Design review of a minibinder against the zinc chelation protein SecC

Target, SecC from Actinomycetes (possibly a single domain of it): MRACPCGSGRGLDACCGPLVLDGLPAETAEALMRSRYTAFVLGETEHLWRTWHPRTRPATVDTGGVTWTGLRVLEVSGGGPDEVTGVVEFEARFTVDGAADVHRERSTFERRGGRWTYVTG

Starting binder, 63 residues: QEEEESRREMIRRMYQMFLEMMRERKRRMAEENGNGENGRFSMDDYHELYRQFQEMIRRWRQQ

The site spanned the target's helix residues Tyr37 and Phe40, strand residues including Trp68, Phe90, Phe94 and His103, and neighboring loops. The binder's second helix set Met43, Tyr46 and His47 against this largely aromatic surface, while its first helix ran beside the target from Val96 to Val102. Nothing was tested at the bench, and all structures and binding effects here are computed predictions. Each candidate was made from, and compared with, the best design up to that point, called the template.

The first candidate, with histidine in place of Arg40 and alanine in place of Asp44, was predicted to bind better and became the template. His40 settled against the target's Thr120, where arginine had found no steady partner. Ala44 kept the packing on the target's Phe40 and Trp52, and a methyl group probably suited those rings better than a carboxylate, although the two substitutions were not separated.

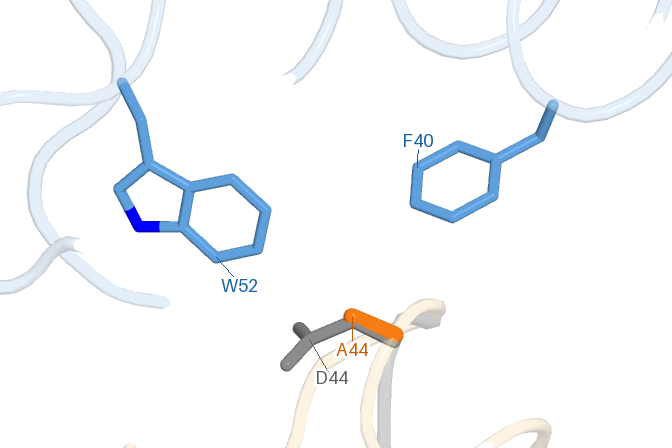
Alanine in place of Asp44 beside the target's Phe40 and Trp52, with the old side chain gray, the new one orange and target residues blue. In every panel, a dashed line is a polar contact in that particular model; the description keeps to bonds found in a majority of the models.

Tryptophan in place of Arg23, histidine in place of Lys26, asparagine in place of Phe41 and glutamine in place of Ser42 made predicted binding far worse. No reliable bound arrangement emerged. Arg23 had formed a salt bridge with the target's Asp101, which tryptophan could not reproduce. The other replaced residues had only grazed the target, so the lost charge was a plausible cause.

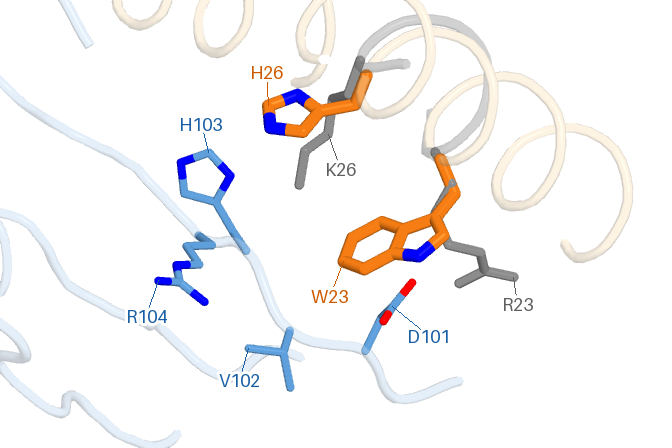
Tryptophan at 23 and histidine at 26, overlaid on the template's pose near the target's Asp101 to Arg104.

The next candidate had lysine in place of Arg7, glutamine in place of Met10, arginine in place of His40 and glycine in place of Ser42. Predicted binding was essentially unchanged, and the template stayed. Positions 7 and 10 made no lasting contact, and 42 remained marginal. Arg40 gave up the packing on the target's Thr120 at no evident cost, hinting that Ala44 had mattered more in the earlier gain.

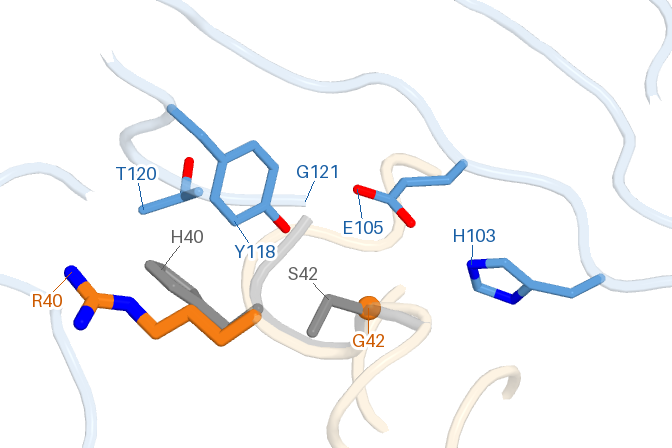
Arginine at 40 and glycine at 42 near the target's His103, Glu105, Thr120 and Gly121.

Glutamine in place of Tyr46, on its own, left predicted binding about level and was not adopted. Like tyrosine, it lay against the target's Trp68, Phe94 and His103 and hydrogen-bonded to His103. An aromatic ring therefore seemed dispensable here.

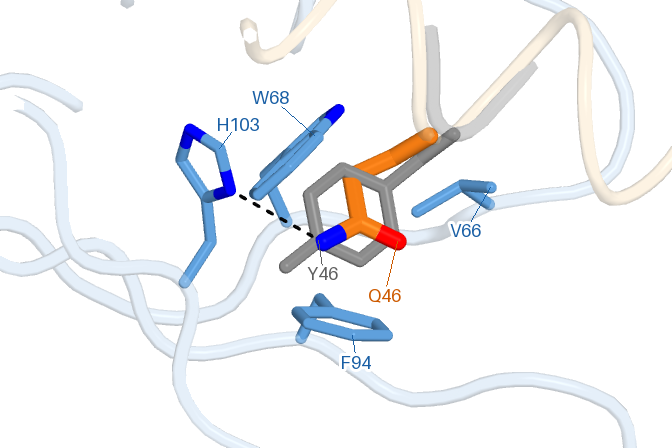
Glutamine in place of Tyr46 among the target's Trp68, Phe94 and His103.

With methionine in place of Phe41 and phenylalanine in place of Tyr46, the binder was predicted to bind worse. The model could not place it with confidence. Phenylalanine lacked the hydroxyl for a hydrogen bond to the target's His103, but the change at 41, previously a light contact, could also have been responsible.

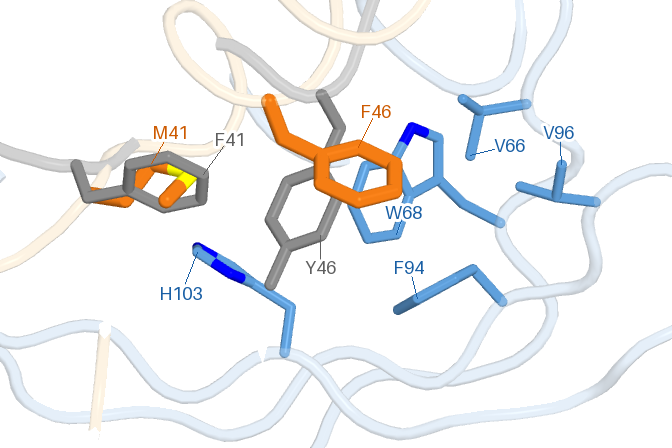
Methionine at 41 and phenylalanine at 46, with the target's Trp68, Phe94 and His103.

Isoleucine in place of Leu19, paired with arginine in place of Ala44, was predicted to bind worse. Its position on the target was uncertain. Leu19 had rested on the target's Phe94, Ala99 and Asp101, and branching nearer the backbone may have disturbed that fit. Alternatively, a long, charged arginine may have crowded the target's Phe40 and Trp52.

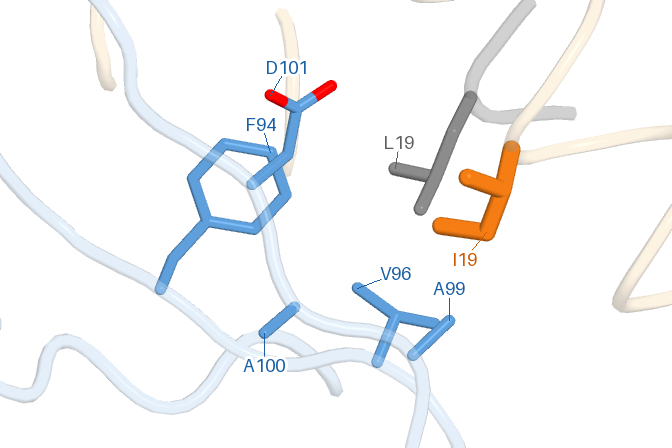
Isoleucine in place of Leu19 near the target's Phe94, Ala99 and Asp101.

Another candidate combined aspartate in place of Lys26, leucine in place of Gly39, serine in place of Met43 and leucine in place of His47. It was predicted to bind far worse, and no trustworthy complex was obtained. Met43 had nestled among the target's Tyr37, Phe40, Trp68 and Phe90, a space that small, polar serine would hardly fill. Leucine also could not supply His47's hydrogen bonds to the target's Trp68 and the backbone of Thr63 and Gly64.

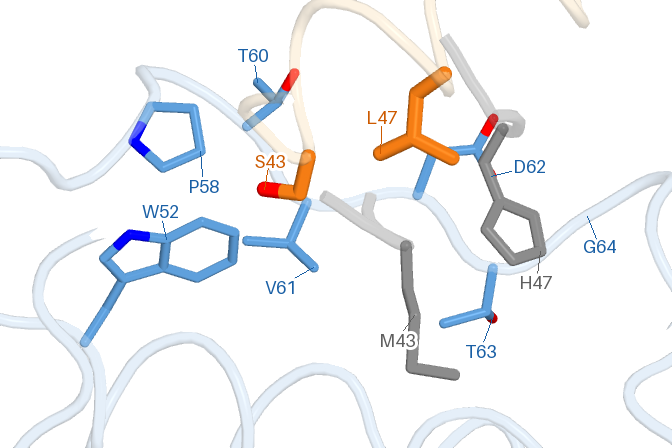
Serine at 43 and leucine at 47, overlaid on the template's pose near the target's Trp52, Asp62, Thr63 and Gly64.

Isoleucine in place of Leu19 returned, now with arginine in place of Tyr46. Predicted binding held about steady, so the template was retained. Arg46 preserved tyrosine's packing and its hydrogen bond to the target's His103, while Ile19 lost steady contact altogether. That tolerance pointed to Arg44 as the likelier problem in the earlier pairing.

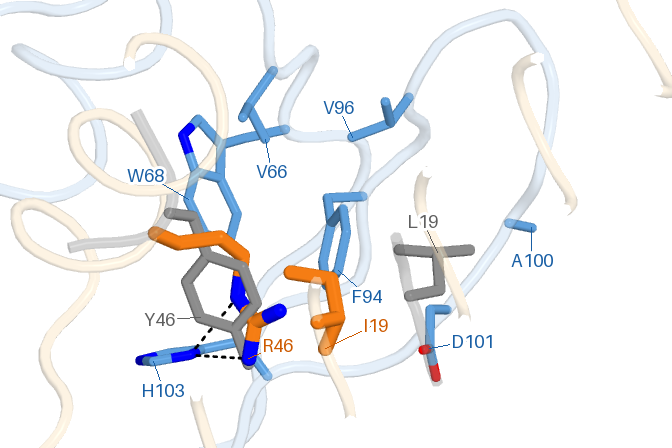
Isoleucine at 19 and arginine at 46, with the target's Trp68, Phe94, Asp101 and His103.

Valine in place of Tyr15 was predicted to bind better, and this single substitution was carried forward. Tyrosine had leaned on the target's Val96 and Asp97, which valine only brushed. The binder's Leu19 now reached Val96 and its Tyr50 hydrogen-bonded to Asp97, so the benefit may have come from neighbors settling differently. Tyr46 lost its hydrogen bond to the target's His103, suggesting that this bond was not essential.

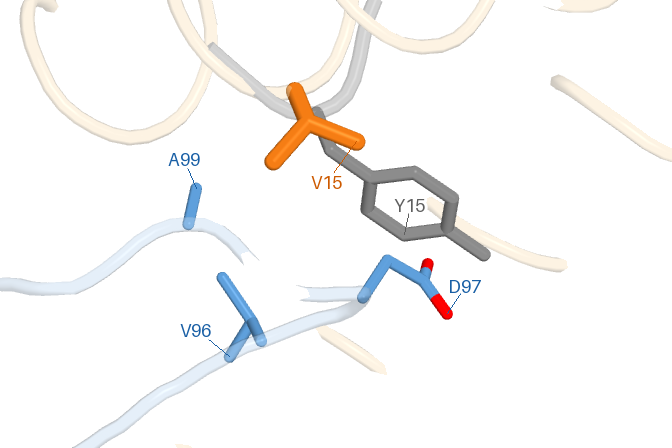
Valine in place of Tyr15 beside the target's Val96, Asp97 and Ala99.

Glutamate in place of Arg23, tryptophan in place of Phe41, alanine in place of Met43 and phenylalanine in place of Tyr50 gave a candidate predicted to bind far worse. It had no dependable docking position. Glutamate would have faced a like charge on the target's Asp101, alanine would have left the aromatic cluster underfilled, and phenylalanine could not hydrogen-bond to the target's Asp97. The blame could not be apportioned.

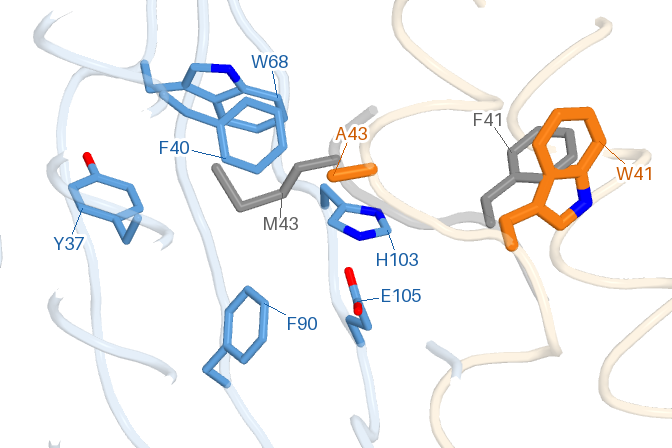
Tryptophan at 41 and alanine at 43, overlaid on the template's pose by the target's Tyr37, Phe40, Trp68 and Phe90.

The binder was predicted to bind worse with lysine in place of Arg23 and leucine in place of Lys26. Lys23 kept the salt bridge to the target's Asp101, while Leu26 lost a faint contact with its Val102, His103 and Arg104. These small differences did not explain the decline, though losing a positive charge near an acidic residue may have contributed.

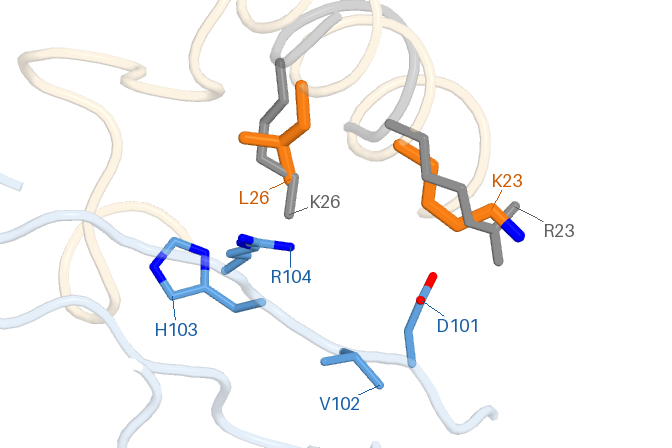
Lysine at 23 and leucine at 26 near the target's Asp101 to Arg104.

Histidine in place of Val15, valine in place of Gln16, tryptophan in place of Met43 and tyrosine in place of Ala44 were together predicted to bind far worse. The model settled on no clear complex. Positions 15 and 16 had been peripheral, whereas 43 and 44 already fitted against the target's aromatic residues, including Phe40. Adding bulky rings there probably overfilled the space.

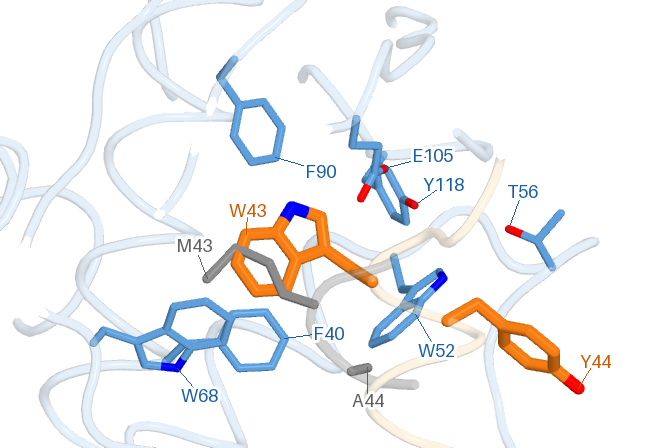
Tryptophan at 43 and tyrosine at 44 among the target's Phe40, Trp52, Trp68 and Phe90.

Leucine in place of Tyr50, with nothing else altered, was predicted to bind worse. It still touched the target's Val96 and added Gly65, but lost both the packing and the hydrogen bond with Asp97. The binder's Leu19 also slipped off Val96. Tyrosine's reach and hydroxyl apparently offered more than a purely hydrophobic side chain did.

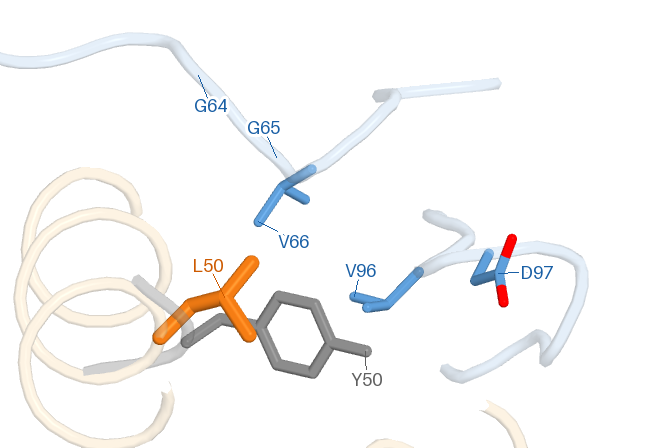
Leucine in place of Tyr50 near the target's Gly65, Val96 and Asp97.

A candidate with phenylalanine in place of Lys26 and methionine in place of Gln54 was predicted to bind worse. Phe26 gained packing on the target's His103, but Met54 lost glutamine's slight contact with the target's Gly65 and Asp97. The binder's Arg51 also lost its salt bridge to the target's Asp62, which may have outweighed the new packing.

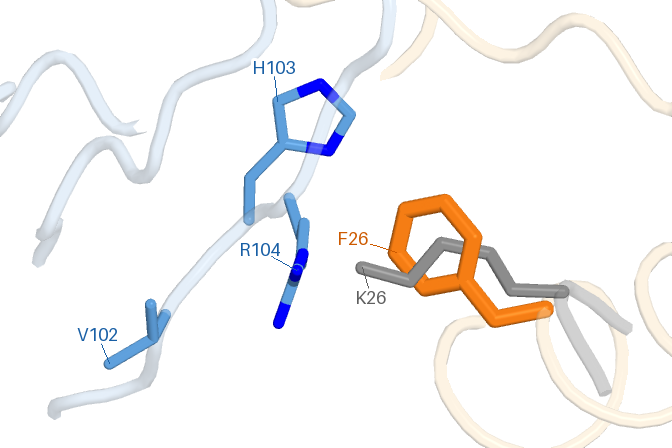
Phenylalanine in place of Lys26 beside the target's Val102, His103 and Arg104.

Tryptophan in place of Val15, glycine in place of Ser42, valine in place of Gln52 and leucine in place of Ile57 were predicted to improve binding, and all entered the template. Trp15 lay on the target's Val96, while the other three made little or no contact. The binder's Arg12 and Arg23 gained hydrogen bonds to the target's backbone at Asp97 and Val102, respectively. Trp15 may have reseated the first helix, but it was not tested alone, and since valine had beaten tyrosine, size was no simple guide.

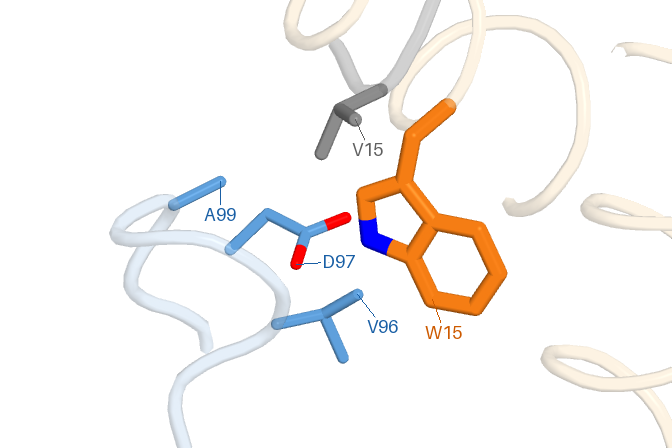
Tryptophan in place of Val15 by the target's Val96, Asp97 and Ala99.

With asparagine in place of Glu37 and serine in place of His47, the next candidate was predicted to bind better and took over as the template. Position 37 lost a salt bridge to the target's Arg55. Ser47 gave up histidine's contacts with the target's Phe40, Val66 and Trp68, but hydrogen-bonded to the backbone of Asp62 and Gly64. The binder's Met43 added packing on the target's His103. A small hydroxyl side chain may have fitted the loop more comfortably, though neither substitution was isolated.

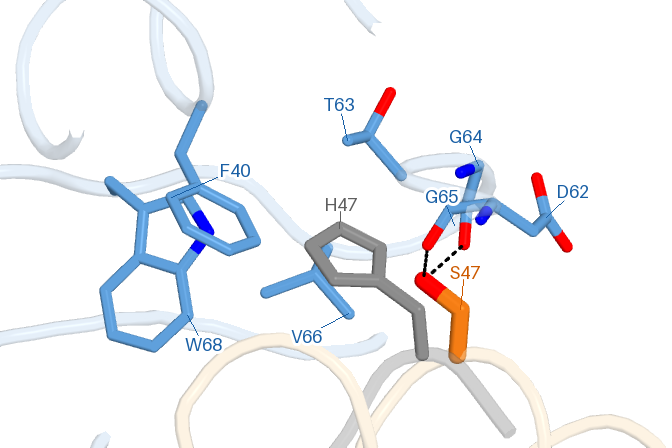
Serine in place of His47 beside the target's Asp62 to Val66, with Phe40 and Trp68.

Leucine in place of Trp15 and isoleucine in place of Arg23 made predicted binding far worse. Leu15 still rested on the target's Val96, but Ile23 had no steady partner, and the salt bridge to the target's Asp101 disappeared. New contacts elsewhere did not compensate, which again suggested that the charge at 23 mattered.

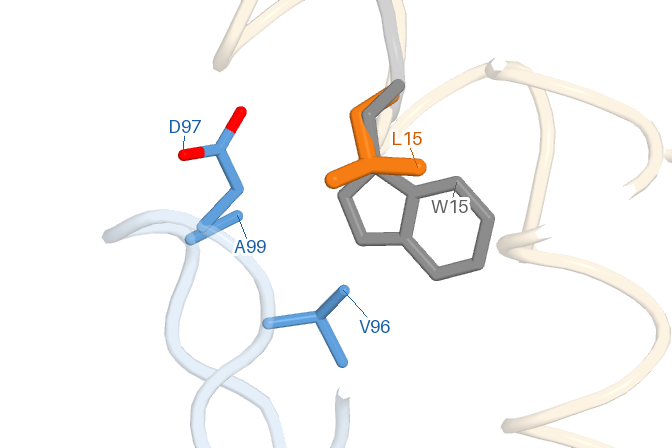
Leucine in place of Trp15 near the target's Val96, Asp97 and Ala99.

Asparagine in place of Ala44 with arginine in place of Ser47 was predicted to bind worse. Asn44 kept the contact with the target's Phe40 and Trp52, but put a polar amide against their rings. Arg47 formed a salt bridge with the target's Asp62 while forfeiting serine's backbone hydrogen bonds, possibly a poor exchange.

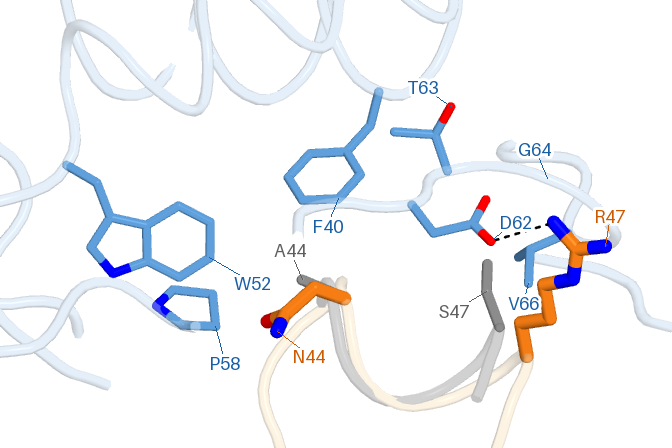
Asparagine at 44 and arginine at 47 near the target's Phe40, Trp52, Asp62 and Gly64.

The best design was therefore the template carrying Trp15, Asn37, His40, Gly42, Ala44, Ser47, Val52 and Leu57. It was predicted to bind far better than the starting binder, with a confidently modelled interface.

Its sequence: QEEEESRREMIRRMWQMFLEMMRERKRRMAEENGNGNNGHFGMADYSELYRVFQEMLRRWRQQ

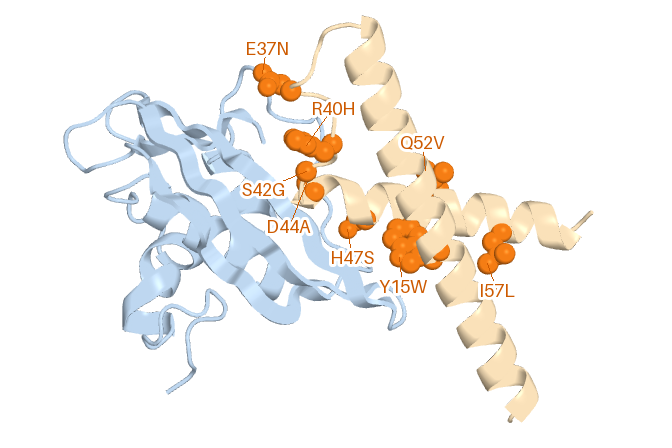
The whole final complex, with the target pale blue, the binder pale orange and side chains that differ from the start as orange spheres.

Overall, the predictions favored a second helix with flexible, hydrophobic Met43 among the target's Tyr37, Phe40, Trp68 and Phe90, and small, nonpolar Ala44 against its Phe40 and Trp52. Position 46 accepted tyrosine, glutamine or arginine, each long with a polar tip. Around that core they favored Ser47 bonding to the target's loop backbone, Tyr50 reaching its Asp97, and Arg51 pairing with its Asp62. On the first helix, they favored Trp15 over the target's Val96 and Arg23 opposite its Asp101.

The changes to avoid, as predicted, were removing the positive charge at 23, shrinking or enlarging Met43, putting bulky or polar groups at 44, and trading Tyr50 for leucine. Every candidate that replaced Lys26 or Phe41 was also predicted to bind worse. Of these warnings, only the one at position 50 rested on a substitution tested alone.